# Side-chain substitutions in a minibinder against a DUF4180 protein

The target is a DUF4180 domain-containing protein from Cytophagales.

Target sequence: MQVVLDSANINICYDPARKRLYQTWKGYLSVEEFIIAIDISLEYFRKHDINSILSDTTDQAVLAKEGSDYAARVTQEMVKLGLEKIAFVMPKSFFAKLAVEDYTRNTHGRMVGHFSTREEADNWLDKIN

Starting binder sequence: SEEELNAQLDALELELEREVEARVARVRERFGVSEEPEDPDSEAAVAAQAIILAIQDRARRKYDALSEALVEEHERQ

Predicted structure:
């Protein structure tokens, strides 16, 4: 597992064995910080063999709609680069949960999964073979 | 302080959540649909869902505007 980004509010790791990015979001991020983290994830898709994302949003605070809209647009590029499935560990925050649900509606439903735990999310993503 | 800002943001979210829940409940009552409708494709369920999504979207935009104002005020301090 390689550390891609590590800050107070966002950790991103890459697992080449699983072809997976792990994103862990905590607390409040500005839209600018969120966009930077999404762009770094996209850069990794361009340089590495990646087919899945586990996005742990359990402790993510509310994100402005501009940010979630950006993530949905970038996802379309990631699909062209090999993304097959995205698993969310669902947030506790009311508006953060609405943001994840909105993202899911704007994405192909079969590729997005919602889970209560990282273990369930990982197990679902492991079925990509 | 950052702790005071976070407390204000949490309070704002809770208030708006309660408003959304109240409005969504009234929409469901008006259209005669439950949270998990027996026929989600019925005209009533489709109409109610469209209104519920609009209520939620408006609340997200309201939170965005009000939270931005709180952050700006604290940054001036």
């Amino acid at each position: 597992m390689q550390v891609v980004l590590d800050s107070a509010n966002i950790n991103i790791c890459y697992d080449p064995a699983r072809k997976r990015l792990y994103q862990t979001w905590k607390g409040y991020l500005s839209v600018e910080e969120f966009i930077i983290a999404i762009d770094i994830s996209l850069e990794y898709f361009r340089k590495h063999d990646i087919n899945s994302i586990l996005s742990d949003t359990t402790d993510q605070a509310v994100l402005a709609k501009e940010g979630s809209d950006y993530a949905a647009r970038v996802t379309q590029e990631m699909v062209k680069l090999g993304l097959e499935k995205i698993a969310f560990v669902m947030p506790k925050s009311f508006f953060a949960k609405l943001a994840v649900e909105d993202y899911t509606r704007n994405t192909h439903g079969r590729m997005v999964g919602h889970f209560s735990t990282r273990e369930e999310a990982d197990n679902w993503l492991d079925k990509i073979n | 302080s950052e702790e005071e800002l976070n407390a204000q943001l949490d309070a704002l979210e809770l208030e708006l959540e309660r408003e959304v829940e109240a409005r969504v409940a009234r929409v469901r009552e008006r259209f005669g649909v439950s949270e998990e409708p027996e026929d989600p494709d019925s005209e009533a369920a489709v109409a109610a869902q469209a209104i519920i999504l609009a209520i939620q979207d408006r609340a997200r935009r309201k939170y965005d505007a009000l939270s931005e104002a709180l952050v700006e005020e604290h940054e001036r301090q």

All structures and effects on binding described here came from computational prediction, not from laboratory measurement.

## 1. R60L

The first candidate changed R60, on the binder's second helix. This arginine lay against the target's K65, F95, L98 and A99, hydrogen-bonded to S68 and formed a salt bridge with D102, although it also put a positive charge near K65.

In the model, R60L seemed to diminish affinity, so the starting design remained the current lead. Leucine touched only F95. Removing the charge repulsion was apparently not enough when the replacement could neither form a hydrogen bond nor keep the contact with K65.

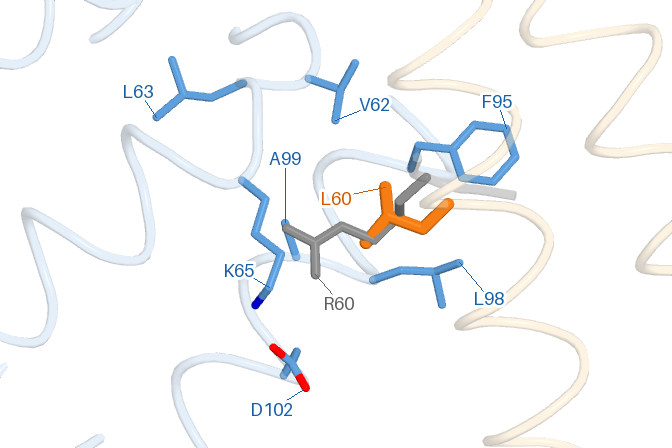
R60L beside the target's K65, F95, L98, A99 and D102, with the old side chain gray, the new one orange and target residues blue. Only one of the repeated predictions is pictured each time, with dashes for its possible hydrogen bonds; the text follows the consensus of the predictions, so the two can differ.

## 2. D64G

The binder's D64, a turn further along, rested on the target's A64 and hydrogen-bonded to the backbone of K65.

Swapping in glycine was predicted to leave an about equally good binder, and the substitution was not kept. G64 made no lasting contact with the target, which suggested that the aspartate's interactions were dispensable in this design.

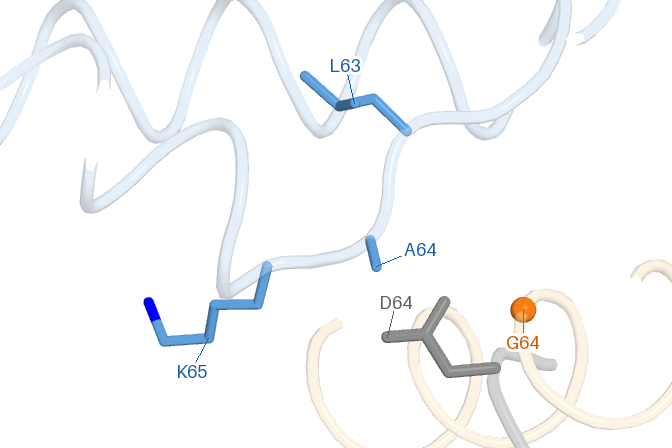
D64G near the target's L63, A64 and K65.

## 3. A59F

On the same binder helix, the methyl group of A59 sat against the target's F95.

The A59F variant's predicted engagement with the target faded sharply, and it was dropped. The model could not place this binder with confidence, so there were no new contacts to interpret. A site where alanine already reached F95 probably had no room for another aromatic ring.

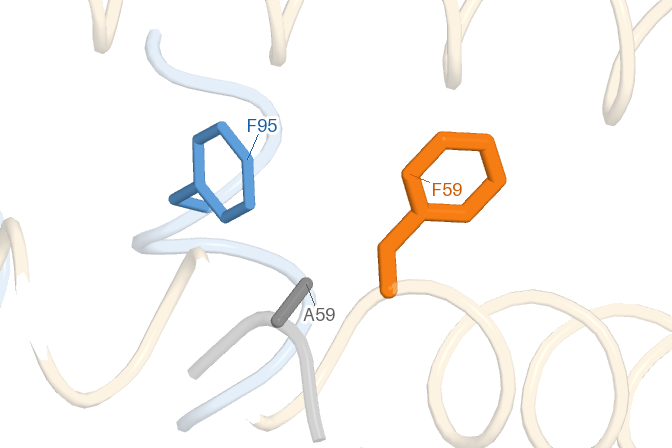
A59F next to the target's F95.

## 4. E13K

E13, on the binder's first helix, touched the target's S93 and F95. It also hydrogen-bonded to S93 and to the backbone of F94 and F95.

Relative to the current lead, E13K was predicted to strongly disfavor complex formation and was rejected. No reliable binding arrangement emerged. Backbone NH groups at the start of a helix, where F94 and F95 lay, are natural partners for a carboxylate. Lysine, a positively charged hydrogen-bond donor, presumably could not fill that role.

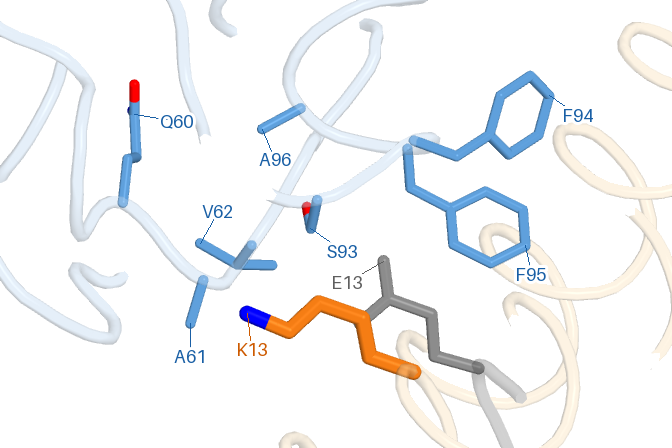
E13K with the target's V62, S93, F94, F95 and A96.

## 5. L53N

L53, on the binder's second helix, leaned against the target's R105.

L53N seemed to lower the computed affinity and was set aside. Asparagine still touched R105, so the contacts alone did not explain the decline. Leucine may have been a better match for the hydrocarbon part of the arginine, and it generally supports a helix better.

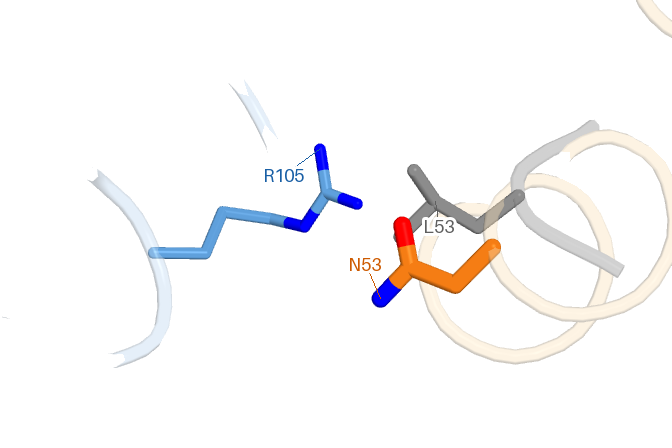
L53N alongside the target's R105.

## 6. R60H

This candidate returned to the binder's R60, with its links to the target's S68 and D102, its packing around F95 and its closeness to the like-charged K65.

Swapping in histidine gave a binder predicted to be stronger, and R60H became the current lead. H60 gave up the contacts with S68, L98, A99 and D102, but stayed against K65 and F95 and gained a hydrogen bond to the backbone of the target's L63. Being mostly neutral, it probably eased the repulsion while supplying the polar contact and K65 packing that leucine had lacked. The salt bridge was apparently replaceable.

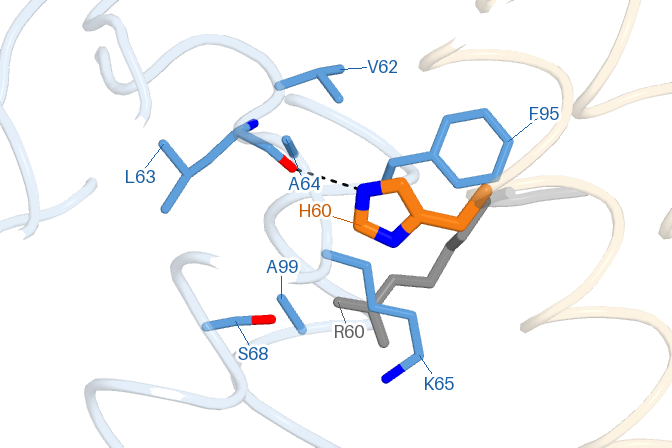
R60H among the target's L63, K65, S68 and F95.

## 7. S67D

S67, on the binder's second helix, had no persistent contact with the target.

The S67D variant's modelled engagement remained about steady, and the lead was unchanged. Aspartate found no partner either, so the added charge was probably too far from the target to matter.

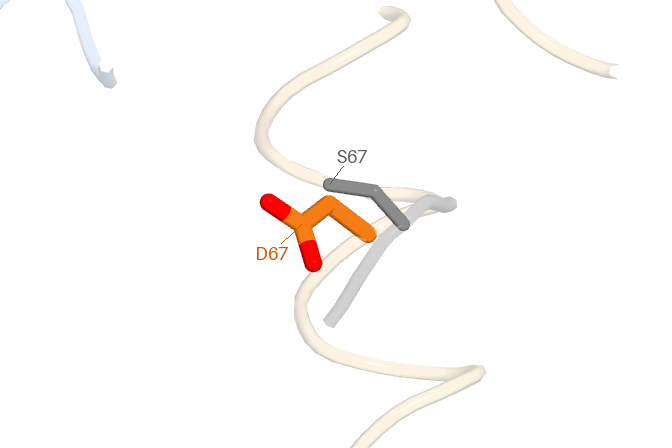
S67D, with no target residue near enough to be drawn.

## 8. L16Y

L16, on the binder's first helix, lay against the ring of the target's F95.

Compared with the current lead, L16Y was predicted to disfavor complex formation, so leucine stayed. Tyrosine still reached F95 but found no additional partner. Its larger, stiffer side chain may have fitted less well than leucine's branched one.

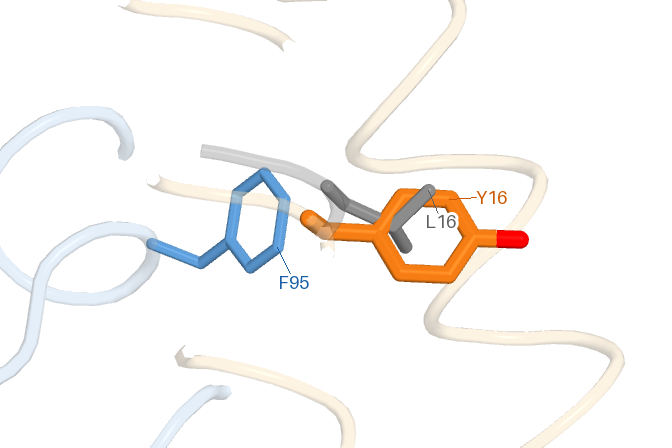
L16Y against the target's F95.

## 9. A59G

Here the binder's A59 lost the methyl group through which it met the target's F95.

A59G seemed to enhance predicted affinity and joined R60H in the current lead. Glycine only grazed F95, but contacts appeared on the binder's first helix: V20 now reached F95, and E21 reached F94. Removing the methyl may have let these target rings settle more snugly against the binder. Together with A59F, this suggested that position 59 served best by leaving space.

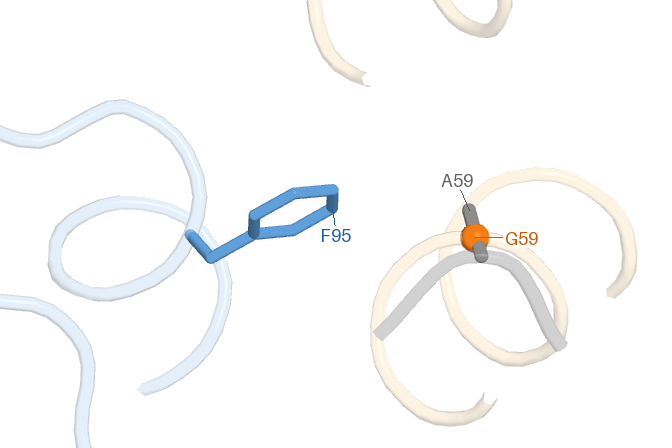
A59G beside the target's F95.

## 10. D64G

D64G was now tried in the binder carrying A59G/R60H. As before, D64 touched the target's A64 and hydrogen-bonded to the K65 backbone.

This time, swapping in glycine left a binder expected to be weaker, and D64 was retained. The same contacts vanished as in the second candidate, so they did not explain the different result. Perhaps this part of the interface relied more on D64 once R60 was gone, or the helix tolerated another glycine poorly. A substitution that looks neutral in one design needs retesting in the next.

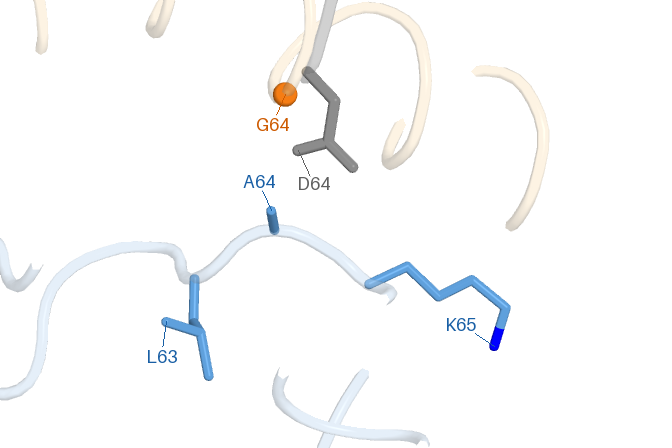
D64G in the A59G/R60H binder, near the target's L63, A64 and K65.

## 11. D10T

D10, on the binder's first helix, hydrogen-bonded through both its backbone and its side chain to Y28, in a target loop.

The D10T variant's computed engagement fell steeply, and it was discarded. Threonine held no steady contact, and the binder's N6 also lost touch with Y28. Lacking the carboxylate, and with a branched side chain less suited to a helix, threonine probably loosened this whole end of the interface.

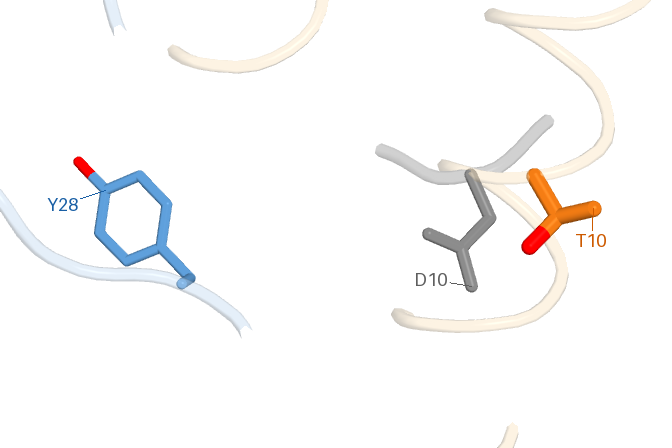
D10T near the target's Y28.

## 12. L9R

The neighboring binder residue, L9, also rested on the target's Y28.

Relative to the current lead, L9R was predicted to favor complex formation, making L9R/A59G/R60H the new lead. Arginine kept the contact with Y28, and the binder's Y63 gained a hydrogen bond to that same tyrosine. Arginine's long chain and flat, charged tip can lie well against an aromatic ring, and may have helped position Y28 for the new bond.

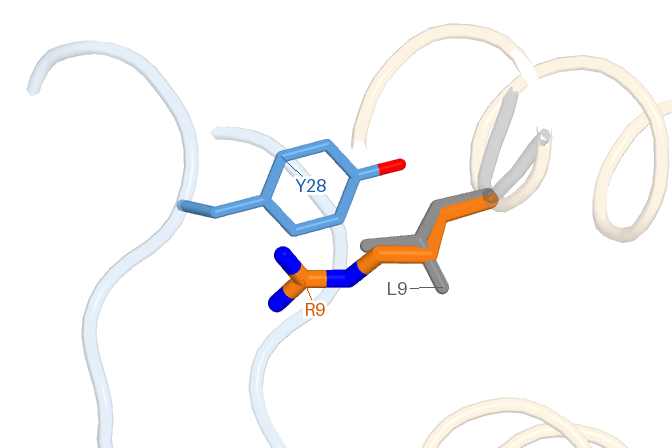
L9R against the target's Y28.

## 13. L16N

This candidate put a small polar side chain in place of the binder's L16, which touched the target's F95.

L16N seemed to greatly diminish predicted affinity and was not adopted. The model found no dependable placement for the binder. Asparagine probably offered F95 too little nonpolar surface. Since tyrosine had also fallen short, the position appeared to need both hydrophobicity and a size close to leucine's.

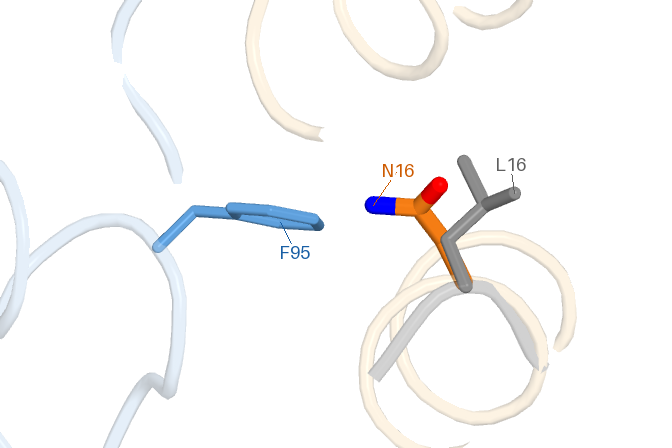
L16N near the target's F95, with the variant overlaid on the earlier design's pose.

## 14. E17L

E17, on the binder's first helix, lay against the target's F94.

Swapping in leucine produced a binder predicted to be weaker, so the lead stood. L17 still touched F94, and the contacts gave no clear reason for the loss. The site may have been partly exposed to water, suiting an unbranched side chain with a polar tip.

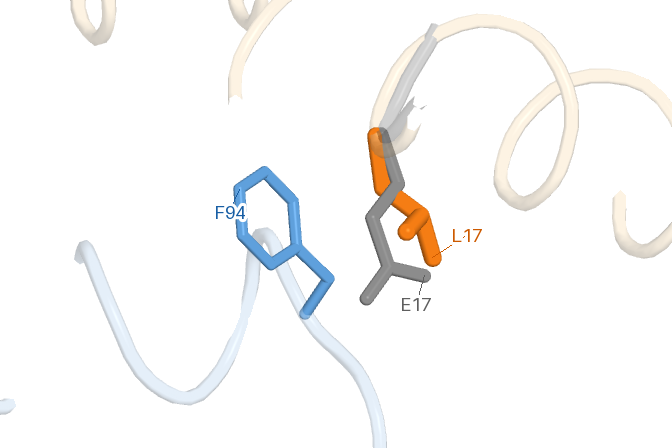
E17L next to the target's F94.

## 15. E13D

E13D kept the charge at binder position 13 but shortened the side chain by one carbon. In the current lead, E13 touched the target's V62, S93 and F95, and hydrogen-bonded to S93 and the F94 and F95 backbone.

The variant's engagement was expected to fade, and glutamate was kept. Aspartate preserved the V62 contact and the S93 hydrogen bond, but lost the backbone bonds and the packing on S93 and F95. Reach, as well as charge, appeared to matter.

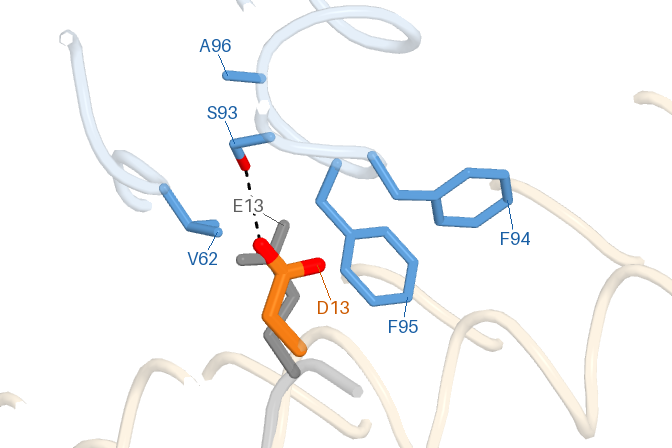
E13D with the target's V62, S93, F94 and F95.

## 16. E17Q

E17Q removed the charge from the binder's E17, which rested on the target's F94, while preserving its length.

Relative to the current lead, it was predicted to leave complex formation essentially unaffected, and it was not carried forward. Glutamine also lay against F94. Taken with E17L, this implied that shape and polarity counted for more here than charge.

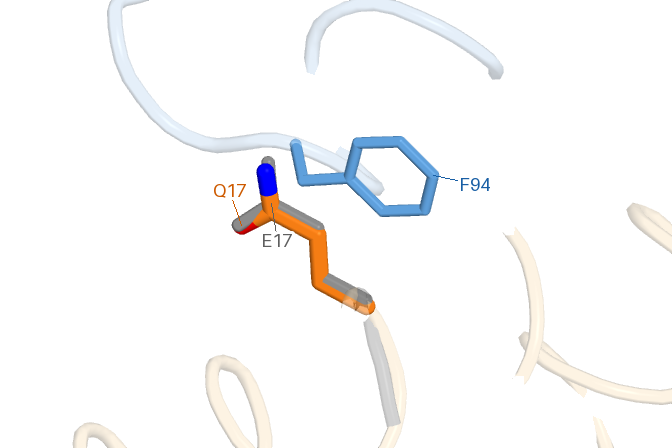
E17Q next to the target's F94.

## What the predictions favor for this target

The best design was L9R/A59G/R60H. It had a confidently modelled interface and was predicted to bind far better than the starting design.

Final binder sequence: SEEELNAQRDALELELEREVEARVARVRERFGVSEEPEDPDSEAAVAAQAIILAIQDRGHRKYDALSEALVEEHERQ

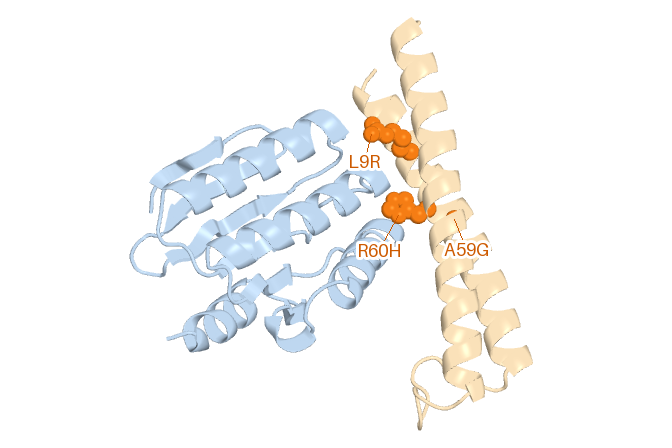
The final complex, with the target pale blue, the binder pale orange and the side chains that differ from the start as orange spheres.

Around the target's F94 and F95, the predictions favored a close fit over added bulk. The binder did best with glutamate at 13 to reach the target backbone, leucine at 16, a long polar side chain at 17 and glycine at 59 to leave room. V20, E21 and Y63 added packing but were never varied.

At the target's Y28, the predictions favored aspartate at binder position 10 for hydrogen bonding and arginine at 9 beside the ring. Near the target's L63 to K65, they favored histidine at binder position 60 and, with glycine at 59, aspartate at 64, both bonding to the target backbone. The untested binder residues D57 and R61 also flanked K65, forming a salt bridge and a like-charge pair respectively. Leucine at 53 suited the target's R105 better than asparagine, while serine and aspartate served about equally at 67.

The largest predicted losses, and so the changes most worth avoiding, came from crowding binder position 59, reversing the charge at 13, putting a small polar residue at 16 and replacing D10 with threonine.